User: The target is an exosortase system-associated protein (TIGR04073 family) from Methylococcaceae: MKQFRTLTLATAFALMTLASGAQADSAQKFGRGLAGMTCGVLELPGNIVKETRAKGPIGIPVGLALGVGMIVTRELVGVYEFLTAPFPVPPGFRPILSPEYPWDYFK
The starting binder is a nanobody: EVQLVESGGGQVETGGSLRLSCQASGSLFSLYSTAWFRQRPGKEREFVATIAPFGVLTTYGSSVKGRFTISRDNAKSTVYLQMNSLKPEDTAVYYCYAGRDDDESWGQGTQVTVSS

This is the structural model for those sequences.
Amino acid sequence: MKQFRTLTLATAFALMTLASGAQADSAQKFGRGLAGMTCGVLELPGNIVKETRAKGPIGIPVGLALGVGMIVTRELVGVYEFLTAPFPVPPGFRPILSPEYPWDYFK
Amino acid sequence: EVQLVESGGGQVETGGSLRLSCQASGSLFSLYSTAWFRQRPGKEREFVATIAPFGVLTTYGSSVKGRFTISRDNAKSTVYLQMNSLKPEDTAVYYCYAGRDDDESWGQGTQVTVSS
Repeated sequence: MKQFRTLTLATAFALMTLASGAQADSAQKFGRGLAGMTCGVLELPGNIVKETRAKGPIGIPVGLALGVGMIVTRELVGVYEFLTAPFPVPPGFRPILSPEYPWDYFK
Repeated sequence: EVQLVESGGGQVETGGSLRLSCQASGSLFSLYSTAWFRQRPGKEREFVATIAPFGVLTTYGSSVKGRFTISRDNAKSTVYLQMNSLKPEDTAVYYCYAGRDDDESWGQGTQVTVSS
């Protein structure tokens, strides 16, 4: 009786700990989705900055080409992450894009 | 990683037309931003045109706007550059570019020569 109740309490605590982690990760995915949907236009200047830092002057037109496409991608991924926030898809609630947030290009 | 192979380059007279093709590996190509660049003799590589994923947005360099048209066929994983009203100044090596947040690739280049 005592051993069974102790085992049950330890199992319940472990499950609550895991559930709390999943809720935090789900909330982060939700916020990431909102950020992508609302700030996706930052992909254009962000990719210009990124490519210029990496490549020098040629990074400006490369960043333009990449950034135009990444606006579309960030918006679509943002909608996906927002709508699927409660679900661990991809596994672990991992970000699909890098940087994780559109404003991180400027850090 | 995506791999790009250009084709369709060659020699054409002034005022002629030429269509370049860029074949990409993989079905995920539809998620890449794609573009054409060119490098004229003695000049830096310059932007020609870009097309966003799913073809929802296109942008052109000022020297080619109205003459060149970029398009893509996601079913064939191919990007096209239709070049009309060609001028000797359009003589260059044309490069295909594909990129997204964590991946980018360039093709080997195809020579386009516009004779007077």
Where do they meet?

Reply: The nanobody's CDR2 and framework cover a largely hydrophobic helical stretch of the target, from Pro61 to Leu76, while CDR3 reaches the target's Lys50, Glu51 and Lys55. Numbering is sequential along each chain, not an antibody scheme. All structures and binding effects here are computed estimates, not measurements. Each variant is compared with the template, the best design so far.

User: What does lysine in place of the binder's Asp101, in CDR3, do?

Reply: It is predicted to impair binding. Asp101 hydrogen-bonds through its backbone to the target's Lys50, whereas lysine only grazes the target's Lys50 and Ser98. A positive charge near Lys50 may be unwelcome, and a new contact from binder Tyr97 to target Leu66 does not compensate.

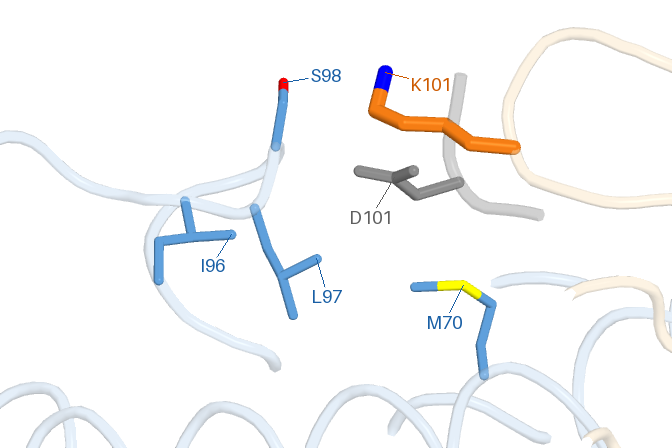
Lysine (orange) replaces Asp101 (gray) near the target's Met70, Ile96, Leu97 and Ser98 (blue). Only one of the repeated predictions is pictured each time, with dashes for its possible hydrogen bonds; the text goes by what most predictions agree on, which may be fewer bonds.

User: And serine in place of Tyr97, also in CDR3?

Reply: Predicted binding is severely impaired. Tyr97 rests against the target's Val62, and with serine no reliable complex emerges. Serine is probably too small to cover that hydrophobic patch.

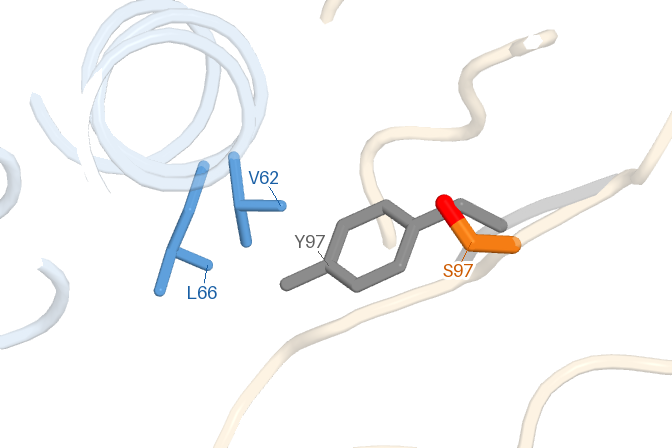
Serine replaces Tyr97, overlaid on the template's pose, near the target's Val62 and Leu66.

User: What about tryptophan in place of Gly99 in that loop?

Reply: This is predicted to impair binding greatly. Gly99 just brushes the target's Leu66, and the tryptophan variant finds no convincing placement. There may be no room for a side chain, or the loop may need glycine's flexibility.

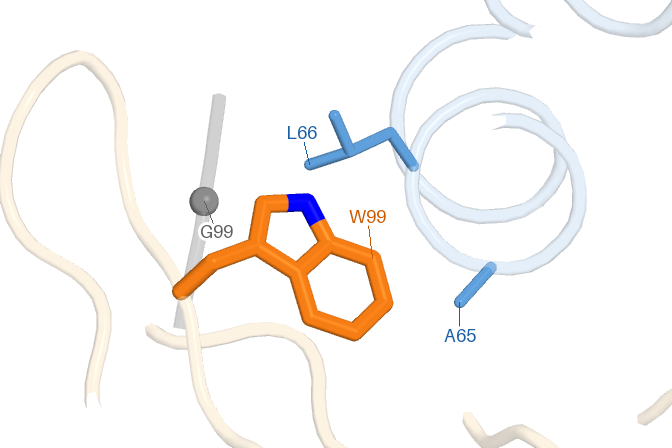
Tryptophan replaces Gly99 near the target's Ala65 and Leu66.

User: Suppose isoleucine goes in place of Leu31, tyrosine in place of Phe54, and phenylalanine in place of Arg100?

Reply: Together they are predicted to improve binding, and this variant becomes the template. In CDR1, Ile31 skims the target's Thr73 as leucine does; in CDR2, Tyr54 keeps the contact with target Leu76. Where Arg100 hardly reaches the target's Leu66 and Met70, Phe100 settles against its Thr73 and Leu97. Binder Asp101 also gains contact with target Ser98, and binder Asp102 forms a salt bridge with target Lys50. No single substitution can take the credit.

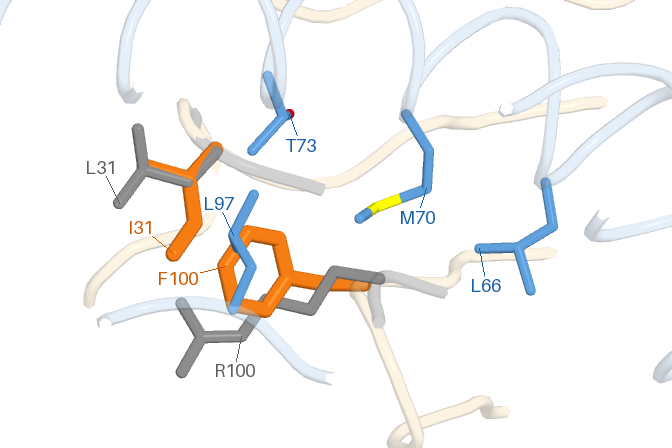
Phenylalanine replaces Arg100 and isoleucine replaces Leu31 near the target's Leu66, Met70, Thr73 and Leu97.

User: How does tryptophan in place of Glu104, in CDR3, fare?

Reply: A large impairment of binding is predicted. Glu104 forms a salt bridge with the target's Lys55, despite lying near its like-charged Glu51. Tryptophan trades that for contact with target Leu66, while binder Ser33 and Asp101 lose their hydrogen bonds to target Ala65 and Lys50. The charge pair seems to help position the nanobody.

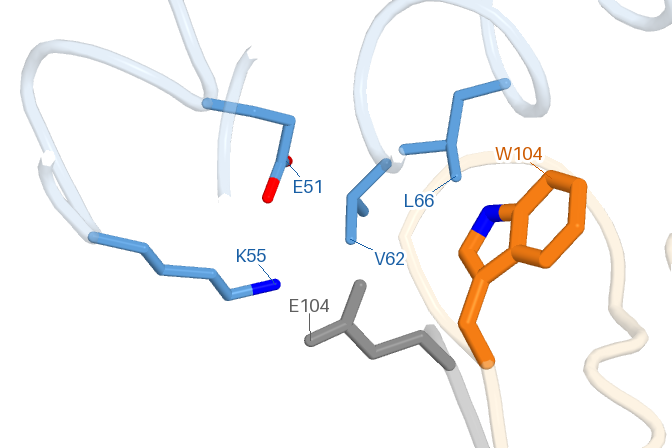
Tryptophan replaces Glu104 near the target's Glu51, Lys55, Val62 and Leu66.

User: What of proline in place of Ser33, leucine in place of Ala52, and serine in place of Pro53?

Reply: The combination is predicted to impair binding badly, leaving no dependable complex. In the template, CDR1's Ser33 hydrogen-bonds to the target backbone at Ala65 and Gly69. In CDR2, Ala52 touches the target's Val68 and Val72, and Pro53 its Gly69. Lost hydrogen bonds, crowding or an altered loop shape could each contribute.

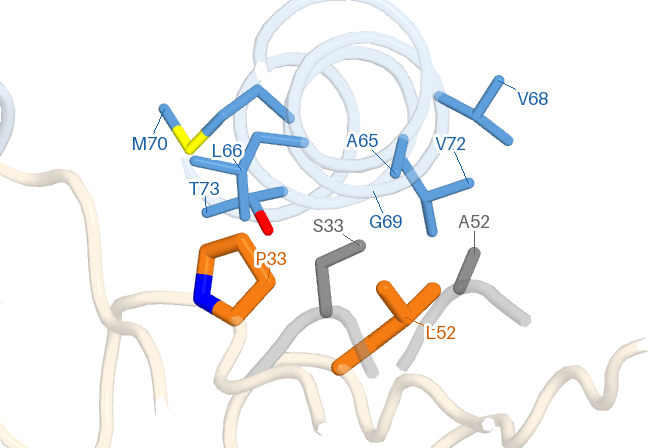
Proline replaces Ser33 and leucine replaces Ala52 beside the target's Ala65, Leu66 and Val68 through Thr73.

User: And methionine in place of Phe100?

Reply: Predicted binding is essentially unchanged, so phenylalanine stays. Methionine gives up the ring's packing against the target's Thr73 and Leu97, and only brushes its Leu66 and Met70. That packing therefore looks dispensable, at least with another hydrophobic residue here.

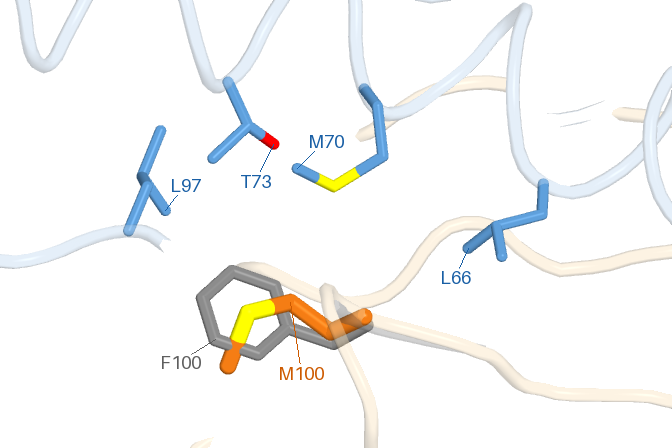
Methionine replaces Phe100 near the target's Leu66, Met70, Thr73 and Leu97.

User: What happens with leucine in place of Gly99?

Reply: It is predicted to impair binding sharply. Leucine presses against the target's Glu51 and Leu66, far more contact than glycine makes, but the nanobody shifts. Binder Ser33 loses its hydrogen bond to target Ala65, and framework Phe37 slides from the target's Pro61 and Ala65 toward Ile58. The added bulk appears to displace the binder.

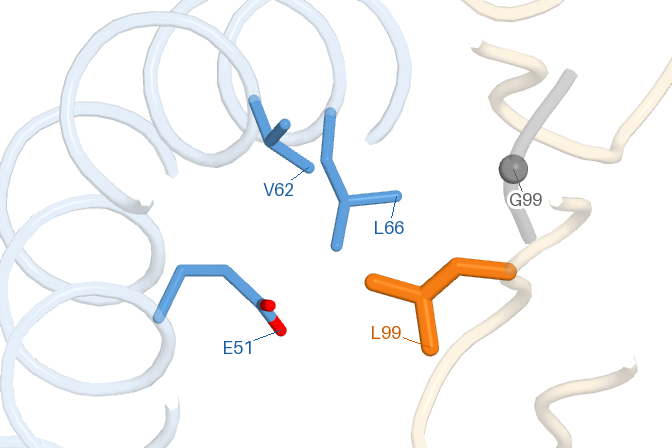
Leucine replaces Gly99 near the target's Glu51, Val62 and Leu66.

User: What about tyrosine in place of Ser33?

Reply: Binding is predicted to be heavily impaired. Serine's hydrogen bonds to the target backbone at Ala65 and Gly69 give way to no credible binding arrangement. So close to the helix, a ring probably cannot fit.

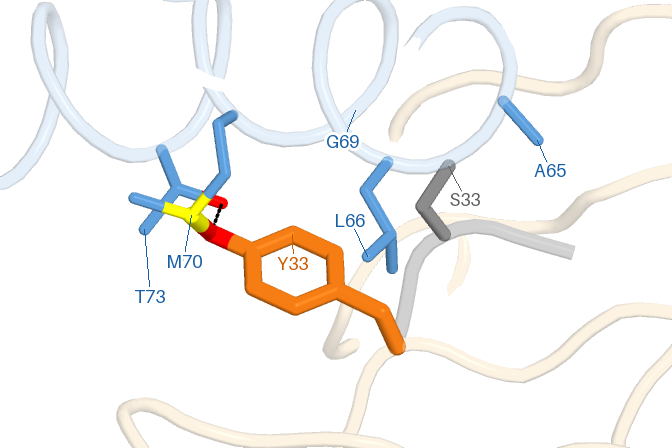
Tyrosine replaces Ser33 near the target's Ala65, Leu66, Gly69, Met70 and Thr73.

User: And isoleucine in place of Pro53?

Reply: The prediction is impaired binding. Proline nestles against the target's Gly69, while isoleucine meets its Val72 instead; binder Phe47 also picks up target Pro61. Proline's compact ring may better suit the flat spot that glycine leaves on a helix.

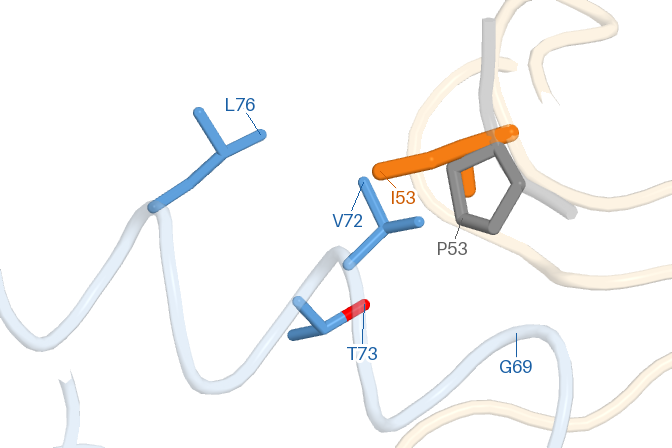
Isoleucine replaces Pro53 near the target's Gly69, Val72, Thr73 and Leu76.

User: How about asparagine in place of Asp101?

Reply: This is predicted to improve binding, and Asn101 joins the template. Both residues hydrogen-bond through their backbone to the target's Lys50, lie against its Met70 and Ser98, and hydrogen-bond to the Ser98 backbone. These unchanged contacts do not explain the gain. Possibly a neutral amide is easier to bury than a charge.

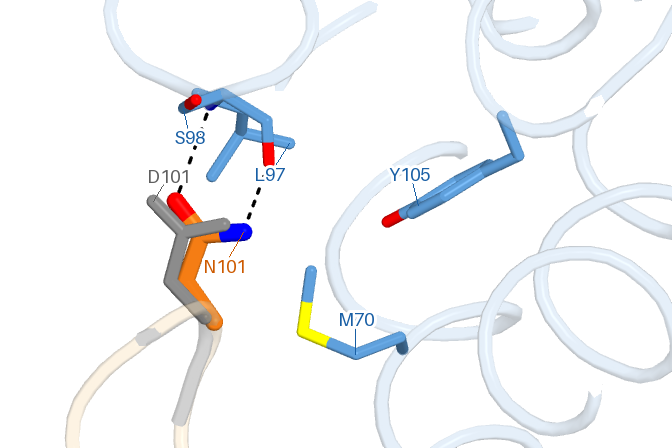
Asparagine replaces Asp101 near the target's Met70, Leu97, Ser98 and Tyr105.

User: Then leucine in place of Asn101?

Reply: That is predicted to impair binding substantially. Leucine still touches the target's Met70 but loses the hydrogen bonds to its Lys50 and Ser98. Farther away, binder Phe37 and Thr50 release target Ala65, and binder Tyr54 leaves target Leu76. The position seems to need a compact polar group, not merely a neutral one.

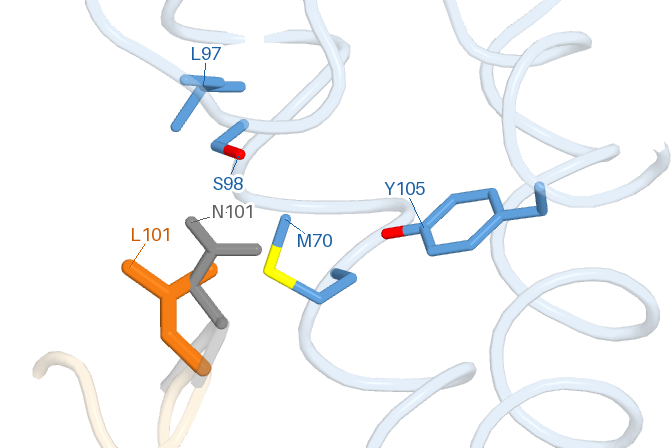
Leucine replaces Asn101 near the target's Met70, Leu97, Ser98 and Tyr105.

User: Consider arginine in place of Ser33, serine in place of Tyr54, and arginine in place of Leu57.

Reply: Jointly they are predicted to impair binding drastically, and no trustworthy complex forms. The original residues hydrogen-bond to the target's Ala65, cover its Leu76 and touch its Val68, respectively. Bulk at position 33 is a suspect, given the tyrosine result, but the effects cannot be separated.

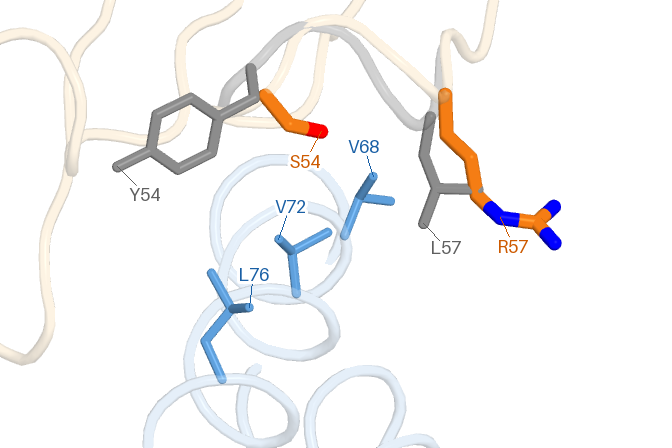
Arginine replaces Leu57 and serine replaces Tyr54, overlaid on the template's pose, near the target's Val68, Val72 and Leu76.

User: What does arginine in place of Tyr97 do?

Reply: It is predicted to impair binding. Tyrosine covers the target's Val62 and Ala65; arginine keeps Val62 but brings a positive charge near target Lys55. Framework Trp106 also loses target Val62. Arginine's long chain may partly mimic the ring's packing, as serine cannot.

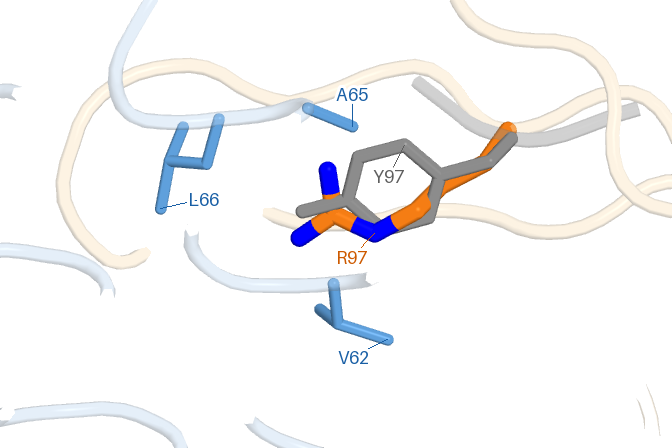
Arginine replaces Tyr97 near the target's Val62, Ala65 and Leu66.

User: And glutamate in place of Phe100?

Reply: Here predicted binding is impaired. The packing on target Thr73 goes, glutamate only skirts the target's Leu66 and Met70, and binder Thr50 loses its hydrogen bond to target Ala65. Since methionine is tolerated with similarly sparse contacts, charge in hydrophobic surroundings is the likelier problem.

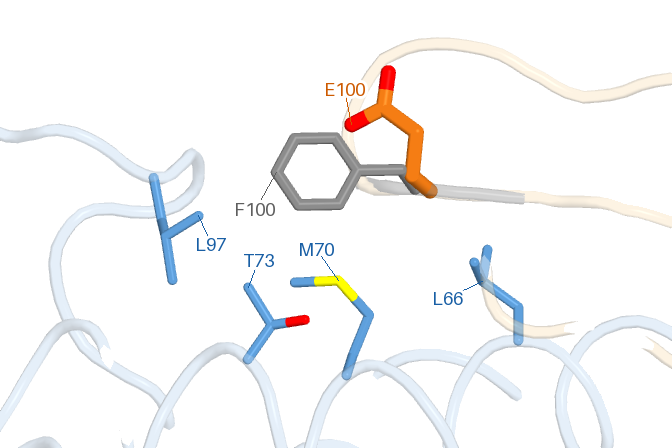
Glutamate replaces Phe100 near the target's Leu66, Met70, Thr73 and Leu97.

User: What about glycine in place of Leu57, in CDR2?

Reply: It is predicted to improve binding, so the template takes Gly57. Leucine lies against the target's Val68, while glycine makes no lasting contact. Binder Phe37, Phe47 and Tyr54 gain the target's Ile58, Pro61 and Val72, respectively. Meanwhile Phe37 leaves target Ala65, Phe47 leaves target Leu64, and binder Thr50 loses its hydrogen bond to Ala65. Removing the side chain may let the nanobody settle more comfortably.

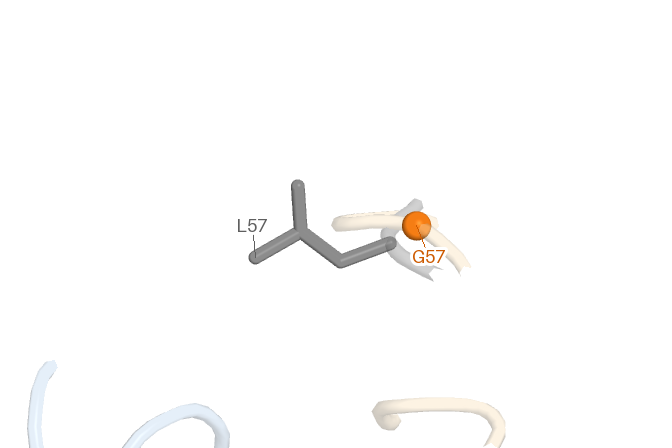
Glycine replaces Leu57, with the earlier binder overlaid on the new pose and no target residue near enough to draw.

User: And tryptophan in place of Ser33?

Reply: A severe impairment of binding is predicted. Serine hydrogen-bonds to the target's Ala65 backbone, whereas tryptophan yields no reliable complex. As with tyrosine, the space is probably too tight.

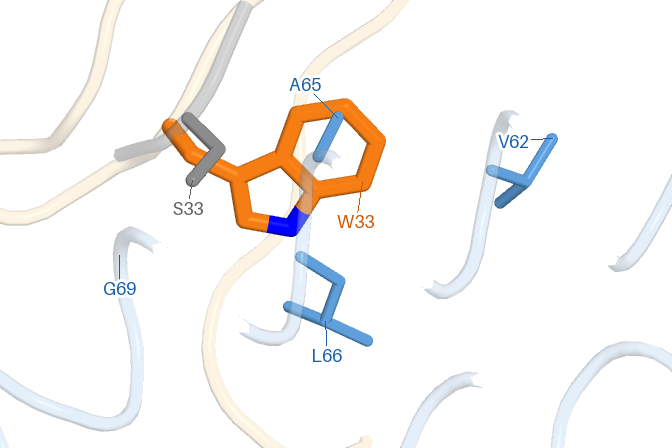
Tryptophan replaces Ser33 near the target's Val62, Ala65, Leu66 and Gly69.

User: How does asparagine in place of Tyr54 fare?

Reply: It is predicted to impair binding. Tyrosine spans the target's Val72 and Leu76 and hydrogen-bonds to its Thr73; asparagine, presumably too short, holds none of them. Binder Val56 also loses target Val68, although binder Ser33 gains a hydrogen bond to the target's Gly69 backbone.

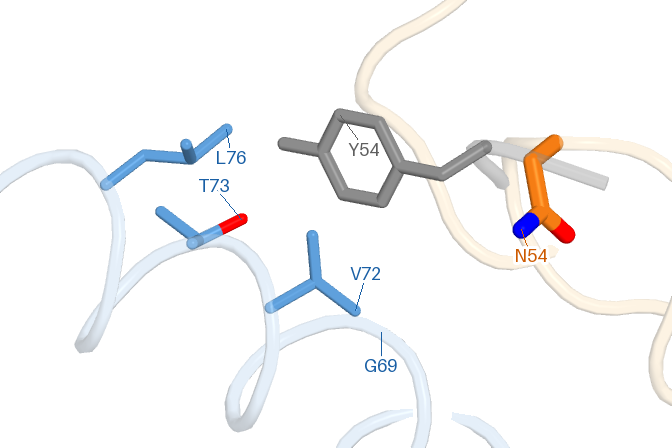
Asparagine replaces Tyr54 near the target's Gly69, Val72, Thr73 and Leu76.

User: What about histidine in place of Gly99?

Reply: Predicted binding is greatly impaired. Glycine's light touch on the target's Leu66 gives way to no convincing complex. Like tryptophan and leucine, histidine seems too large here.

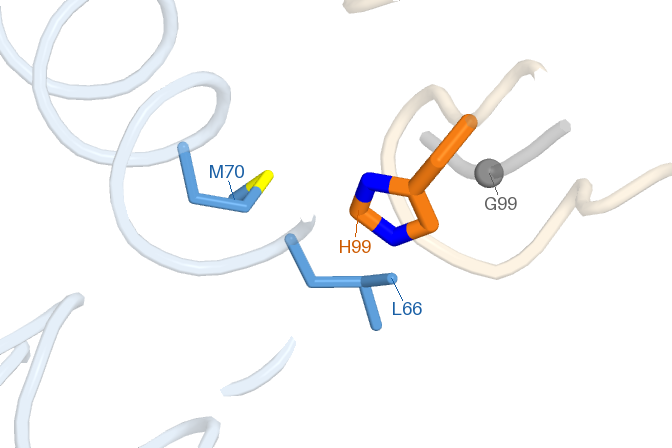
Histidine replaces Gly99 near the target's Leu66 and Met70.

User: Which design comes out best overall?

Reply: The one carrying Ile31, Tyr54, Gly57, Phe100 and Asn101, with a confidently modelled interface and far better predicted binding than the start: EVQLVESGGGQVETGGSLRLSCQASGSLFSIYSTAWFRQRPGKEREFVATIAPYGVGTTYGSSVKGRFTISRDNAKSTVYLQMNSLKPEDTAVYYCYAGFNDDESWGQGTQVTVSS

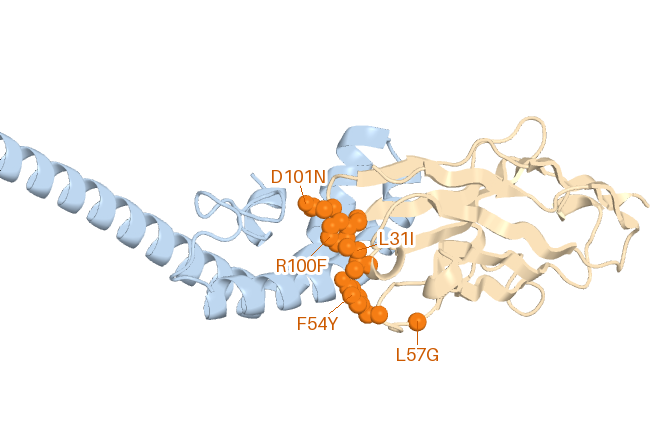
The final complex shows the target in pale blue, the binder in pale orange and the substituted side chains as orange spheres.

User: What does this target want from a binder?

Reply: The predictions favor aromatic cover for its hydrophobic helical face: binder Tyr97, with framework Phe37 and Trp106, on target Val62, and binder Tyr54 across target Val72 and Leu76. Position 100 suits a hydrophobic residue, phenylalanine or methionine.

Close to the helix, they favor small binder residues: Ser33 bonding to the target's Ala65 backbone, Pro53 against its Gly69, and Gly99 beside its Leu66. Glycine also beats leucine at 57.

At the polar edge, they favor neutral Asn101 hydrogen-bonding to the target's Lys50 and Ser98, with binder Asp102 and Glu104 pairing with target Lys50 and Lys55.

They disfavor bulk at binder positions 33 and 99, short side chains at 54 and 97, positive charge at 97 and 101, negative charge at 100, and hydrophobic replacements at 101 and 104.